# Editing a Minibinder against a DUF192 Domain-Containing Protein

The target was a DUF192 domain-containing protein from Rhodobacterales.

Target sequence: MVEKPDAVICQDDVVWLRGGWGRARFRVEVADEPAEQQLGLMFREDMPASSGMLFVYPEPRPASFWMENTLIPLDMLFFDDTGSLIRVHENAVPLDRTPLPGGDNVKAVLEVSAGMARALGILGVENESPGDAVIAHPSFDSTRTVFSCAGE

Starting binder sequence, the first template: NEEEEKKVNERFEEFEEFLEKIIEEKEKGSEKEEELKEELLEELVEFLAEYYEDEEEIIEDFYKRMKNIMGNPEKGKLFLEILKEMVLEKIRKQ

A model of the two together, with the target as the first chain:
């Protein structure tokens, strides 16, 4: 019996990213309720480089993020309901209240430490838009995803 | 249930009153400010532990964030209001 070579084990507190550059794993806190999403990473003074926060909507929707009360610089990665990247905002500036639009069909947003998207190779050498990443996490509907959890 | 949500609302009203007292002592230049801050933080952590079982890292994170901002009355109150809604959300998911 042959196992799928790209299968990943999914847990609620982990996301996997995949692209032509390889795979990466982040430990995440999931914000899937309005108050959790309002709080986000506000007032937090640091975050480990391999950690992040995953914001998940019940249905895809227009989304715009900002850095209100947010003290650490972030990369923001916006995904549709297939888990495909639709927008990256690199190096979002702490405390900056300028809205950062993510698109019209956002299922989830991954916030990680600033610089991670480029370090992984998501933006490539040509700075391709929206970037090269697909995400796996239990919050996505496996019948719609391009990067699925093992056993799905 | 309605009884648990009432408990949460009442407790956070107490935390907000406590924060107002801390601000009053700060405005007076009172040496009691730091003692009251530590007391509020301890009571808040104790209460949150009832709802965030086995999530000590999350509770420690809330403690750190509150400790850093509670000297700012607007941010302290905002954080308490958001924490209250987060606890209510946990109750409603049951």
């Amino acid at each position: 019996m042959v196992e799928k070579p790209d299968a990943v084990i999914c847990q609620d507190d982990v996301v996997w990213l995949r692209g032509g550059w390889g795979r990466a794993r982040f430990r995440v806190e999931v914000a899937d309720e309005p108050a959790e999403q309002q709080l986000g990473l506000m007032f937090r003074e640091d975050m480990p480089a391999s950690s992040g926060m995953l914001f998940v909507y019940p249905e895809p929707r227009p989304a715009s993020f900002w850095m209100e009360n947010t003290l650490i610089p972030l990369d923001m990665l916006f995904f549709d309901d297939t888990g495909s990247l639709i927008r990256v905002h690199e190096n979002a500036v702490p405390l900056d209240r300028t809205p950062l639009p993510g698109g019209d069909n956002v299922k989830a947003v991954l916030e990680v430490s600033a610089g991670m998207a480029r370090a992984l190779g998501i933006l490539g050498v040509e700075n391709e838009s929206p970037g090269d990443a697909v995400i796996a996490h239990p919050s996505f509907d496996s019948t719609r995803t391009v990067f699925s959890c093992a056993g799905e | 249930n309605e009884e648990e949500e009432k408990k949460v609302n009442e407790r956070f009203e107490e935390f907000e009153e406590f924060l107002e007292k801390i601000i009053e002592e700060k405005e007076k230049g009172s040496e009691k400010e730091e003692e009251l801050k530590e007391e509020l933080l301890e009571e808040l952590v104790e209460f949150l532990a009832e709802y965030y079982e086995d999530e000590e890292e999350i509770i420690e994170d809330f403690y750190k964030r509150m400790k850093n901002i509670m000297g700012n009355p607007e941010k302290g109150k905002l954080f308490l209001e958001i924490l209250k809604e987060m606890v209510l959300e946990k109750i409603r998911k049951q």

Every structure and every binding outcome in this talk was computed from models, and none has been tested in the laboratory.

## Lys75His

We start on the binder's helix 4, where Lys75 packed against Phe43 of the target. The edit put a histidine there. From what the model said, Lys75His likely diminished binding, by a plain margin. The new His75 still lay against the target's Phe43 and even formed a hydrogen bond with the target's Asn69, so the contacts do not explain the loss. One possible reason is that histidine is shorter than lysine and carries much less positive charge. The template stayed as it was.

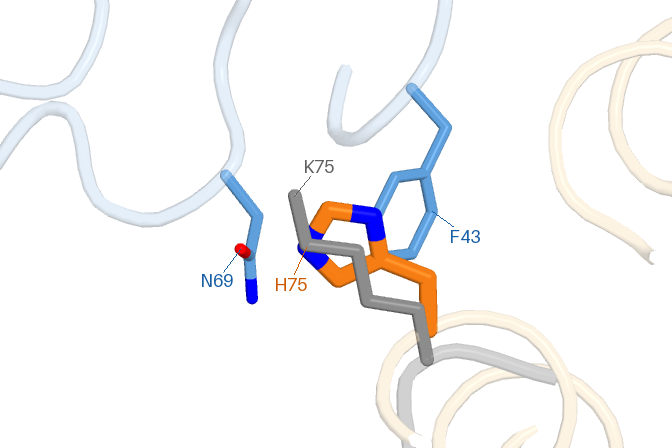
Close-up of Lys75His, with the old side chain in gray, the new one in orange, and the target's Phe43 and Asn69 in blue. Here and below, any dashes link polar atoms that lie close in one sampled model; the text counts only contacts that most of the models share.

## Asp61Gln

Next, helix 3 of the binder. Asp61 formed a salt bridge with the target's Arg44, and the edit replaced it with glutamine, which is a little longer and has no charge. Judged against the template, the Asp61Gln mutant's predicted hold on the target was much looser. The model could no longer settle on a definite way for the two proteins to sit together, so there are no new contacts to describe. The likely reason is the missing negative charge: glutamine is polar, but it cannot form a salt bridge with an arginine. The template was kept.

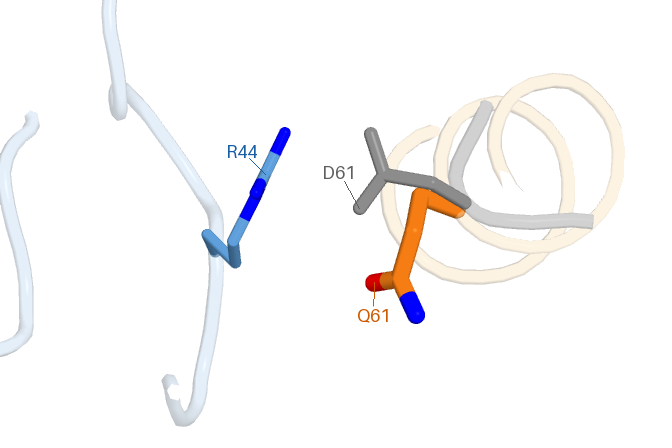
Close-up of Asp61Gln laid onto the earlier design's pose, with the target's Arg44.

## Gly71Lys

Gly71 sat near the end of helix 3 and had no steady contact with the target. The edit gave that position a long, positively charged side chain. The predicted outcome of Gly71Lys for engagement of the target was a loss, a plain one. Yet the new Lys71 did find a partner, forming a salt bridge with the target's Glu45. Around it, the binder's Asn68 gained a hydrogen bond to the backbone of Phe43, and Lys75 gained one to the target's Asn69. On the other side of the ledger, Lys75 no longer packed on Phe43, and the binder's Met86 no longer packed on Glu36. Perhaps the new polar contacts did not make up for the lost packing. The template did not change.

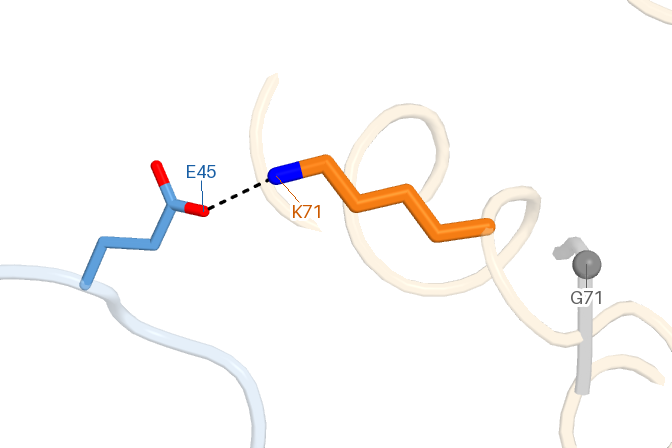
Close-up of Gly71Lys, with the old binder laid onto the new pose and the target's Glu45 shown.

## Arg65Phe

Arg65, on helix 3, was the busiest residue at the interface. It packed on the target's Leu39, Phe43 and Arg44, and its side chain made hydrogen bonds to the backbone of Gly40 and Met42. It did all this despite sitting near the like charge of Arg44. The edit brought in phenylalanine. Here the model expected binding to be greatly diminished, and no dependable placement of the mutant on the target came out. Phenylalanine is large and could in principle pack, but its side chain cannot form those hydrogen bonds, which probably mattered. The template remained in place.

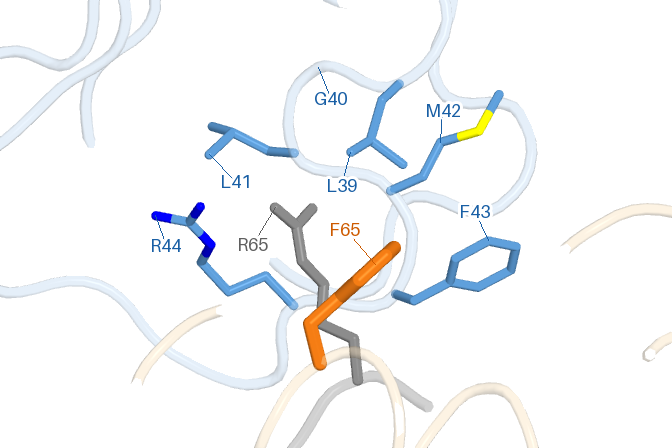
Close-up of Arg65Phe laid onto the earlier design's pose, with the target's Leu39, Gly40, Met42, Phe43 and Arg44 among the residues drawn.

## Phe79Gln

Across on helix 4, Phe79 packed against two greasy target residues, Leu39 and Phe43. The edit exchanged this aromatic ring for the polar side chain of glutamine. In terms of predicted binding, Phe79Gln was a large step backward from the template. Once again the modelled complex had no well-defined arrangement. The inference is simple: glutamine is a poor match for a leucine and a phenylalanine, which favor a nonpolar neighbor. The template carried on unchanged.

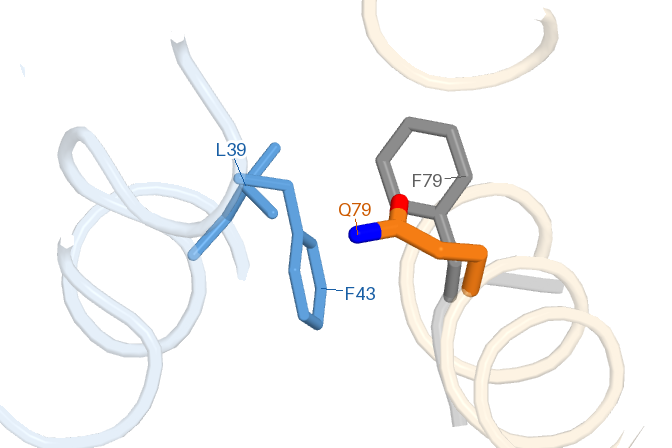
Close-up of Phe79Gln laid onto the earlier design's pose, with the target's Leu39 and Phe43.

## Asp61Asn

Back to position 61, where the template's aspartate held its salt bridge with the target's Arg44. Asparagine is a telling substitute, because it is nearly the same size and shape as aspartate but neutral. In the model, the Asp61Asn mutant associated with the target far less readily than the template did. This time there was a pose to inspect, and in it Asn61 still packed on Arg44, but without the salt bridge. Since size barely changed, the lost negative charge is the likeliest reason, and it fits the glutamine result too. The template kept its aspartate.

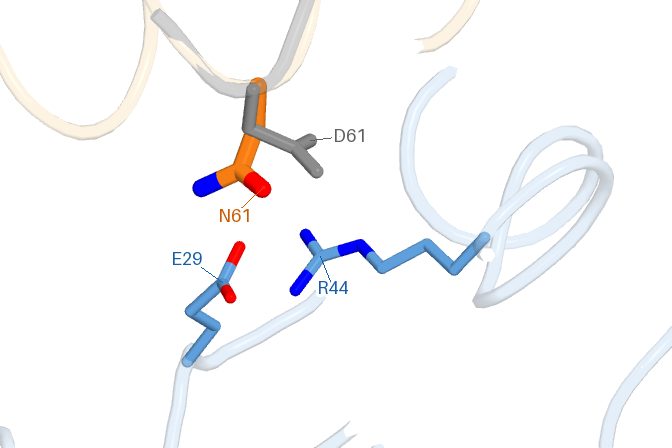
Close-up of Asp61Asn, with the target's Glu29 and Arg44.

## Glu89Leu

Glu89 lay toward the end of helix 4. It packed on the target's Ala35 and its side chain made a hydrogen bond to that residue's backbone, while sitting close to the like charge of Glu33. The edit put leucine there, which removed the charge. From what the model said, Glu89Leu likely diminished binding, plainly though not drastically. Leu89 packed on Glu33 instead, the contacts with Ala35 were gone, and the binder's Met86 lost its packing on Glu36. A nonpolar side chain beside a charged glutamate is a weak match, which may be part of the reason. The template was retained.

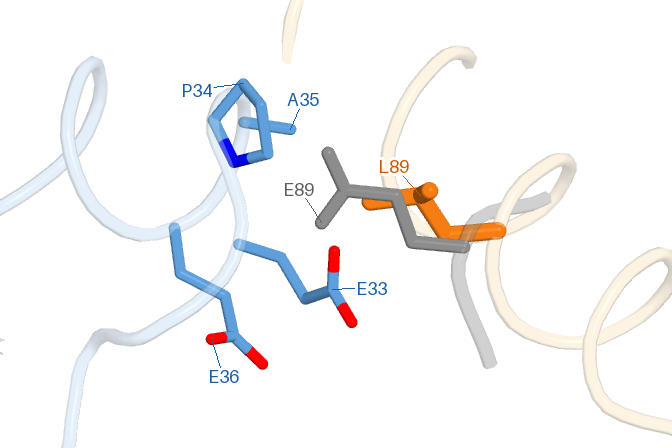
Close-up of Glu89Leu, with the target's Glu33, Pro34, Ala35 and Glu36.

## Glu89Asp

The same position again, with the same starting contacts: packing and a backbone hydrogen bond at Ala35, and a like charge near Glu33. Aspartate keeps the negative charge on a shorter side chain. Judged against the template, the Glu89Asp mutant's predicted hold on the target was neither firmer nor looser to any clear degree. Asp89 stayed near Glu33 but lost both the packing and the hydrogen bond at Ala35. So those contacts alone probably do not account for the leucine result; keeping an acidic, polar side chain here may matter more. With nothing gained, the template stayed.

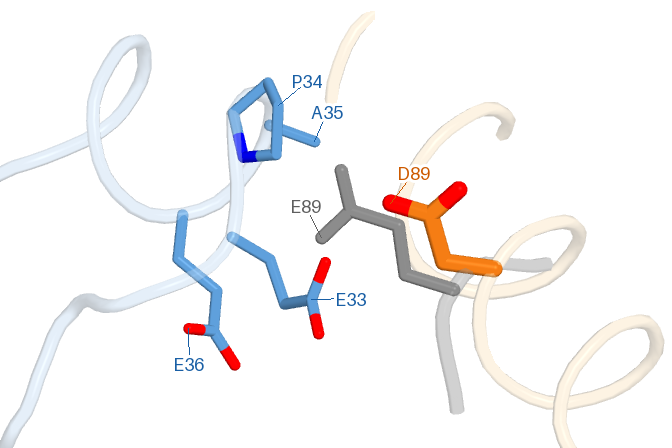
Close-up of Glu89Asp, with the target's Glu33, Pro34, Ala35 and Glu36.

## Ile69Ala

On helix 3, Ile69 packed on the target's Phe43. The edit cut this branched side chain down to the single methyl group of alanine. The predicted outcome of Ile69Ala for engagement of the target was an improvement, and a plain one. Ala69 still packed on Phe43. Nearby, the binder's Asn68 gained a hydrogen bond to the backbone of Phe43, and Lys75 now packed on the target's Asn69. A smaller side chain may have given these neighbors room to settle, though that is only an inference. This mutant became the new template, so Ala69 was carried forward.

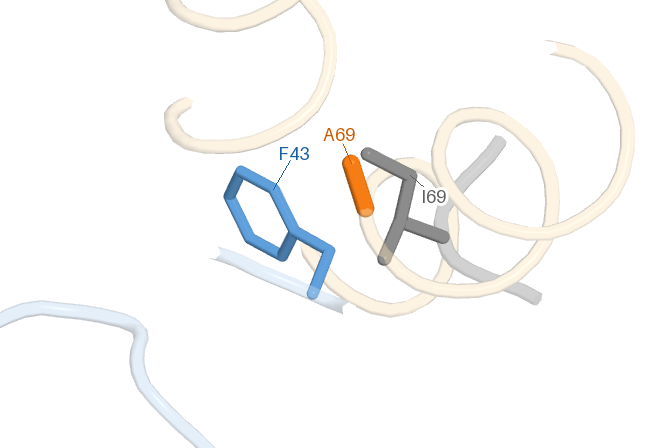
Close-up of Ile69Ala, with the target's Phe43.

## Arg65Ser

With Ala69 in place, position 65 came up again. Arg65 still packed on the target's Leu39, Phe43 and Arg44 and still bonded to the backbone of Gly40 and Met42. Serine is polar, but very small. Here the model expected binding to be greatly diminished by the edit, and it gave no trustworthy arrangement of the complex. Serine can form hydrogen bonds, so polarity by itself was evidently not enough; it probably lacks the length to replace arginine's reach and packing. The template, with Ala69, was unchanged.

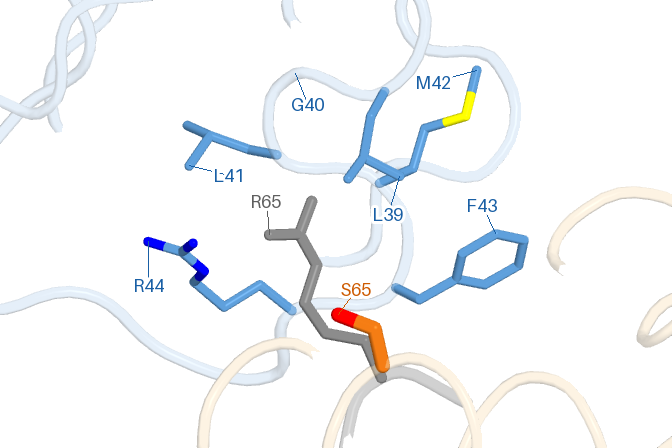
Close-up of Arg65Ser laid onto the earlier design's pose, with the target's Leu39, Gly40, Met42, Phe43 and Arg44 among the residues drawn.

## Arg65Met

Methionine asks the opposite question of the same residue. It is long and flexible, so it could keep some of Arg65's packing on Leu39 and Phe43, but it has no charge and no group suited to bonding with the backbone of Gly40 and Met42. In terms of predicted binding, Arg65Met was a large step backward from the template. The model again failed to place the mutant with any certainty. Length without arginine's polar, charged end seems not to have sufficed. The template kept Arg65.

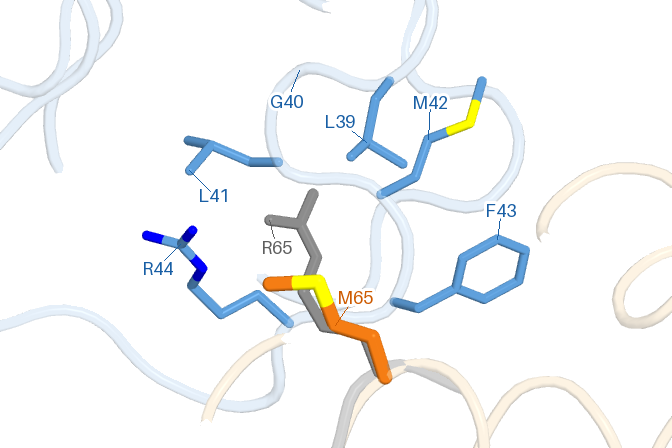
Close-up of Arg65Met laid onto the earlier design's pose, with the target's Leu39, Gly40, Met42, Phe43 and Arg44 among the residues drawn.

## Phe62Leu

Phe62, on helix 3, made only a marginal contact with the target's Leu39. The edit swapped its aromatic ring for the smaller leucine. In the model, the Phe62Leu mutant associated with the target more readily than the template, by a plain margin. Leu62 made the same slight contact with Leu39. The one listed change was that the binder's Asp61 now sat near the like charge of the target's Glu29, which would not be expected to help. The contacts therefore do not explain the gain. The mutant became the template, now carrying Ala69 and Leu62.

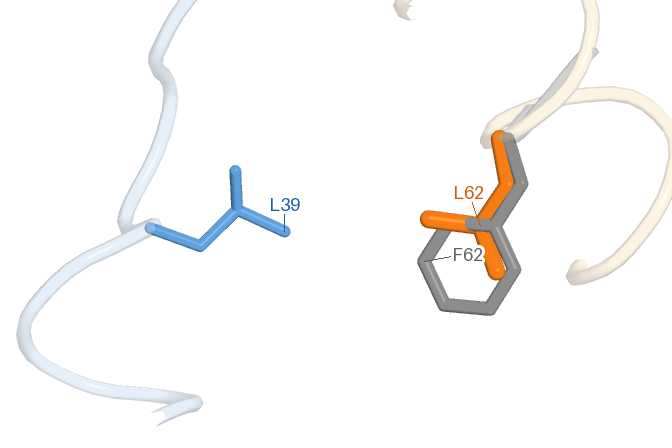
Close-up of Phe62Leu, with the target's Leu39.

## Lys26His

Lys26 was on helix 1, with no steady contact with the target. The edit made it histidine. From what the model said, Lys26His likely had no real effect on binding. His26 had no steady target contact either, which fits: exchanging one side chain for another away from the interface gave the target little to notice. The template kept its lysine.

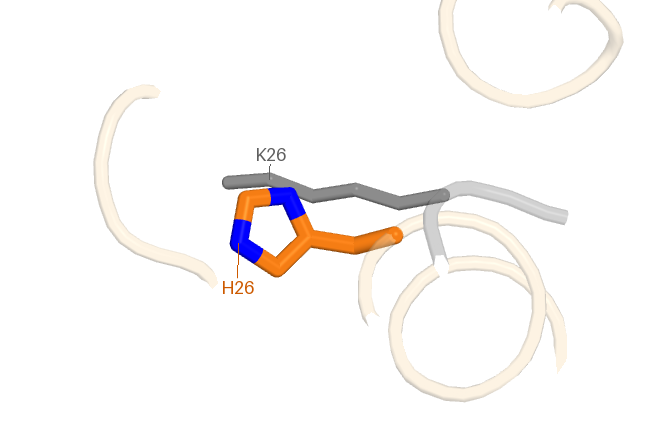
Close-up of Lys26His, where no target residue is close enough to be drawn.

## Arg65Val

Arg65 once more, with its packing on the target's Leu39, Phe43 and Arg44 and its hydrogen bonds to the backbone of Gly40 and Met42. Valine is short, branched and nonpolar. Judged against the template, the Arg65Val mutant's predicted hold on the target was much looser, and the complex had no clear modelled position. Valine offers neither arginine's length nor its hydrogen bonding, and either lack could have contributed. The template was left alone.

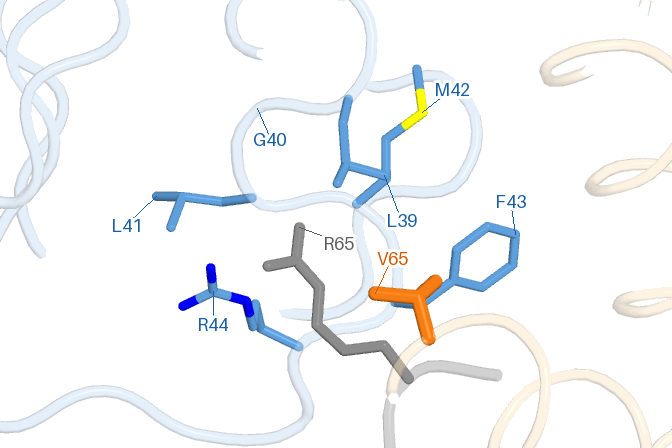
Close-up of Arg65Val, with the target's Leu39, Gly40, Met42, Phe43 and Arg44 among the residues drawn.

## Asp61Trp

In the current template, Asp61 kept its salt bridge with the target's Arg44 while lying near the like charge of Glu29. The edit installed tryptophan, the bulkiest of the standard side chains. The predicted outcome of Asp61Trp for engagement of the target was a loss, and a large one, with no reliable pose. Removing the acid also removed the awkward closeness to Glu29, but that brought no visible benefit. As with the neutral amides, the missing partner for Arg44 is the likely reason, and here the added bulk may have hurt too. The template kept Asp61.

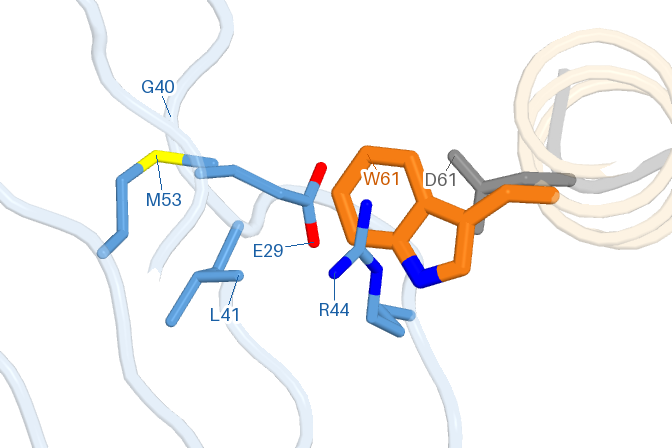
Close-up of Asp61Trp laid onto the earlier design's pose, with the target's Glu29 and Arg44 among the residues drawn.

## Tyr63Arg/Gly71Lys/Glu85Asn

This mutant took three edits at once. Tyr63 and Gly71, both on helix 3, had no steady contact with the target, and Glu85 on helix 4 only grazed Ala35. Here the model expected binding to be enhanced by the combination, plainly so. Yet Arg63 and Lys71 had no steady target contact, and Asn85 only grazed Ala35 as before. The contacts do not explain the gain, and the edits cannot be credited separately. Gly71Lys alone had been predicted to do worse in the starting design, but that was a different background. All three edits were carried into the new template.

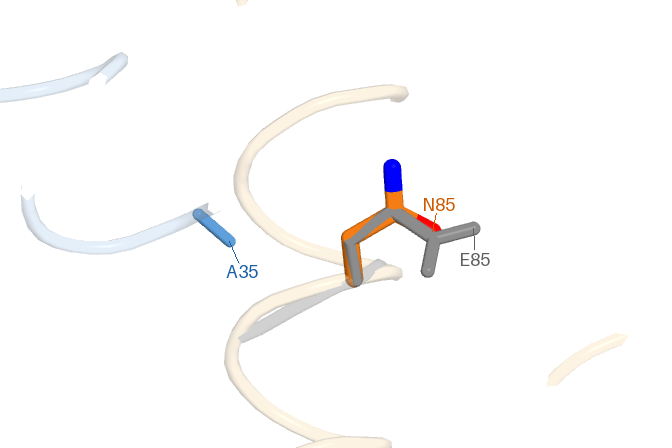
Close-up of Glu85Asn from the Tyr63Arg/Gly71Lys/Glu85Asn mutant, with the target's Ala35.

## Lys77Trp

Lys77, on helix 4, had no steady contact with the target. The edit turned it into tryptophan, trading a charged, flexible chain for a large aromatic one. In terms of predicted binding, Lys77Trp was a plain step backward from the template. Trp77 did not reach the target steadily either, so the contacts offer no explanation. The template kept Lys77.

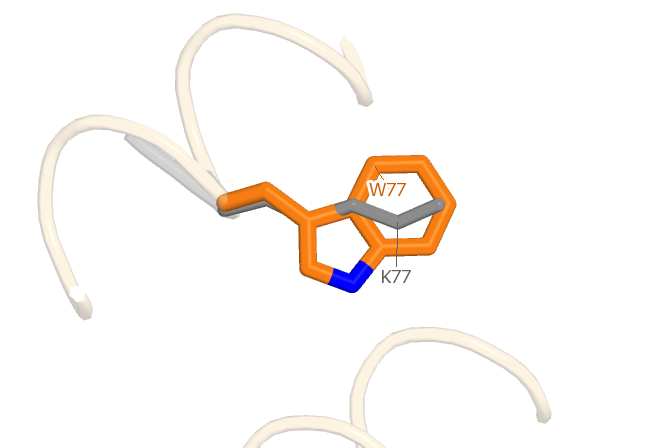
Close-up of Lys77Trp, where no target residue is close enough to be drawn.

## The Final Design

The overall best was therefore the template carrying Ile69Ala, Phe62Leu and Tyr63Arg/Gly71Lys/Glu85Asn. It was predicted to bind far better than the starting design.

Final binder sequence: NEEEEKKVNERFEEFEEFLEKIIEEKEKGSEKEEELKEELLEELVEFLAEYYEDEEEIIEDLRKRMKNAMKNPEKGKLFLEILKNMVLEKIRKQ

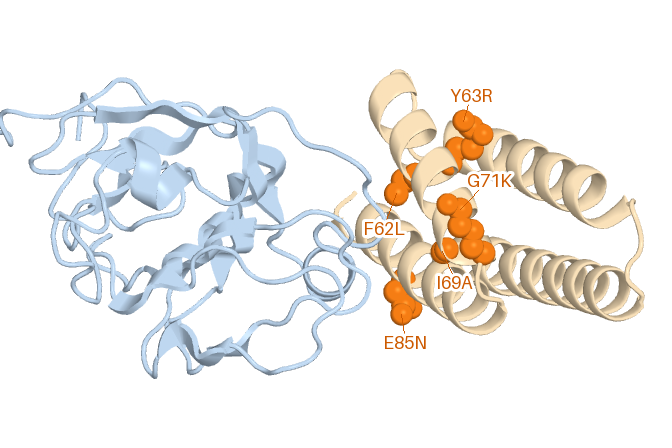
The whole final complex, with the target in pale blue, the binder in pale orange, and the side chains that differ from the start as orange spheres.

## What This Target Wants from a Binder

The predictions favor a binder that treats the target's loop from Gly40 to Glu45, together with Leu39, as the center of the site. Two positions on helix 3 looked the least forgiving. Position 61 wanted a negative charge to pair with the target's Arg44; neutral glutamine, asparagine and tryptophan were all predicted to be far worse. Position 65 wanted arginine, which combined packing with hydrogen bonds to the backbone of Gly40 and Met42. Phenylalanine, serine, methionine and valine all failed badly in the model, so neither bulk, polarity nor length was enough alone.

On helix 4, position 79 favored an aromatic side chain against Leu39 and Phe43, and the polar glutamine was best avoided. Lysine was preferred to histidine at position 75. At position 89 an acid seemed suitable, whether glutamate or aspartate, while leucine was predicted to be worse. Ile82 and Met86 packed along the same helix and Lys93 formed a salt bridge with the target's Glu33, but none of these was varied, so their importance remains an assumption.

More bulk was not always better. Beside Phe43, small alanine at position 69 was favored over isoleucine, and leucine was favored over phenylalanine at position 62, though the contacts did not show why. Away from the direct contacts, the lessons are looser: the edits at 63, 71 and 85 helped as a group, with no way to divide the credit, and tryptophan at 77 was predicted to hurt without touching the target. The predictions therefore favor holding the charged and aromatic anchors fixed, trying smaller side chains beside them, and testing changes farther out one by one.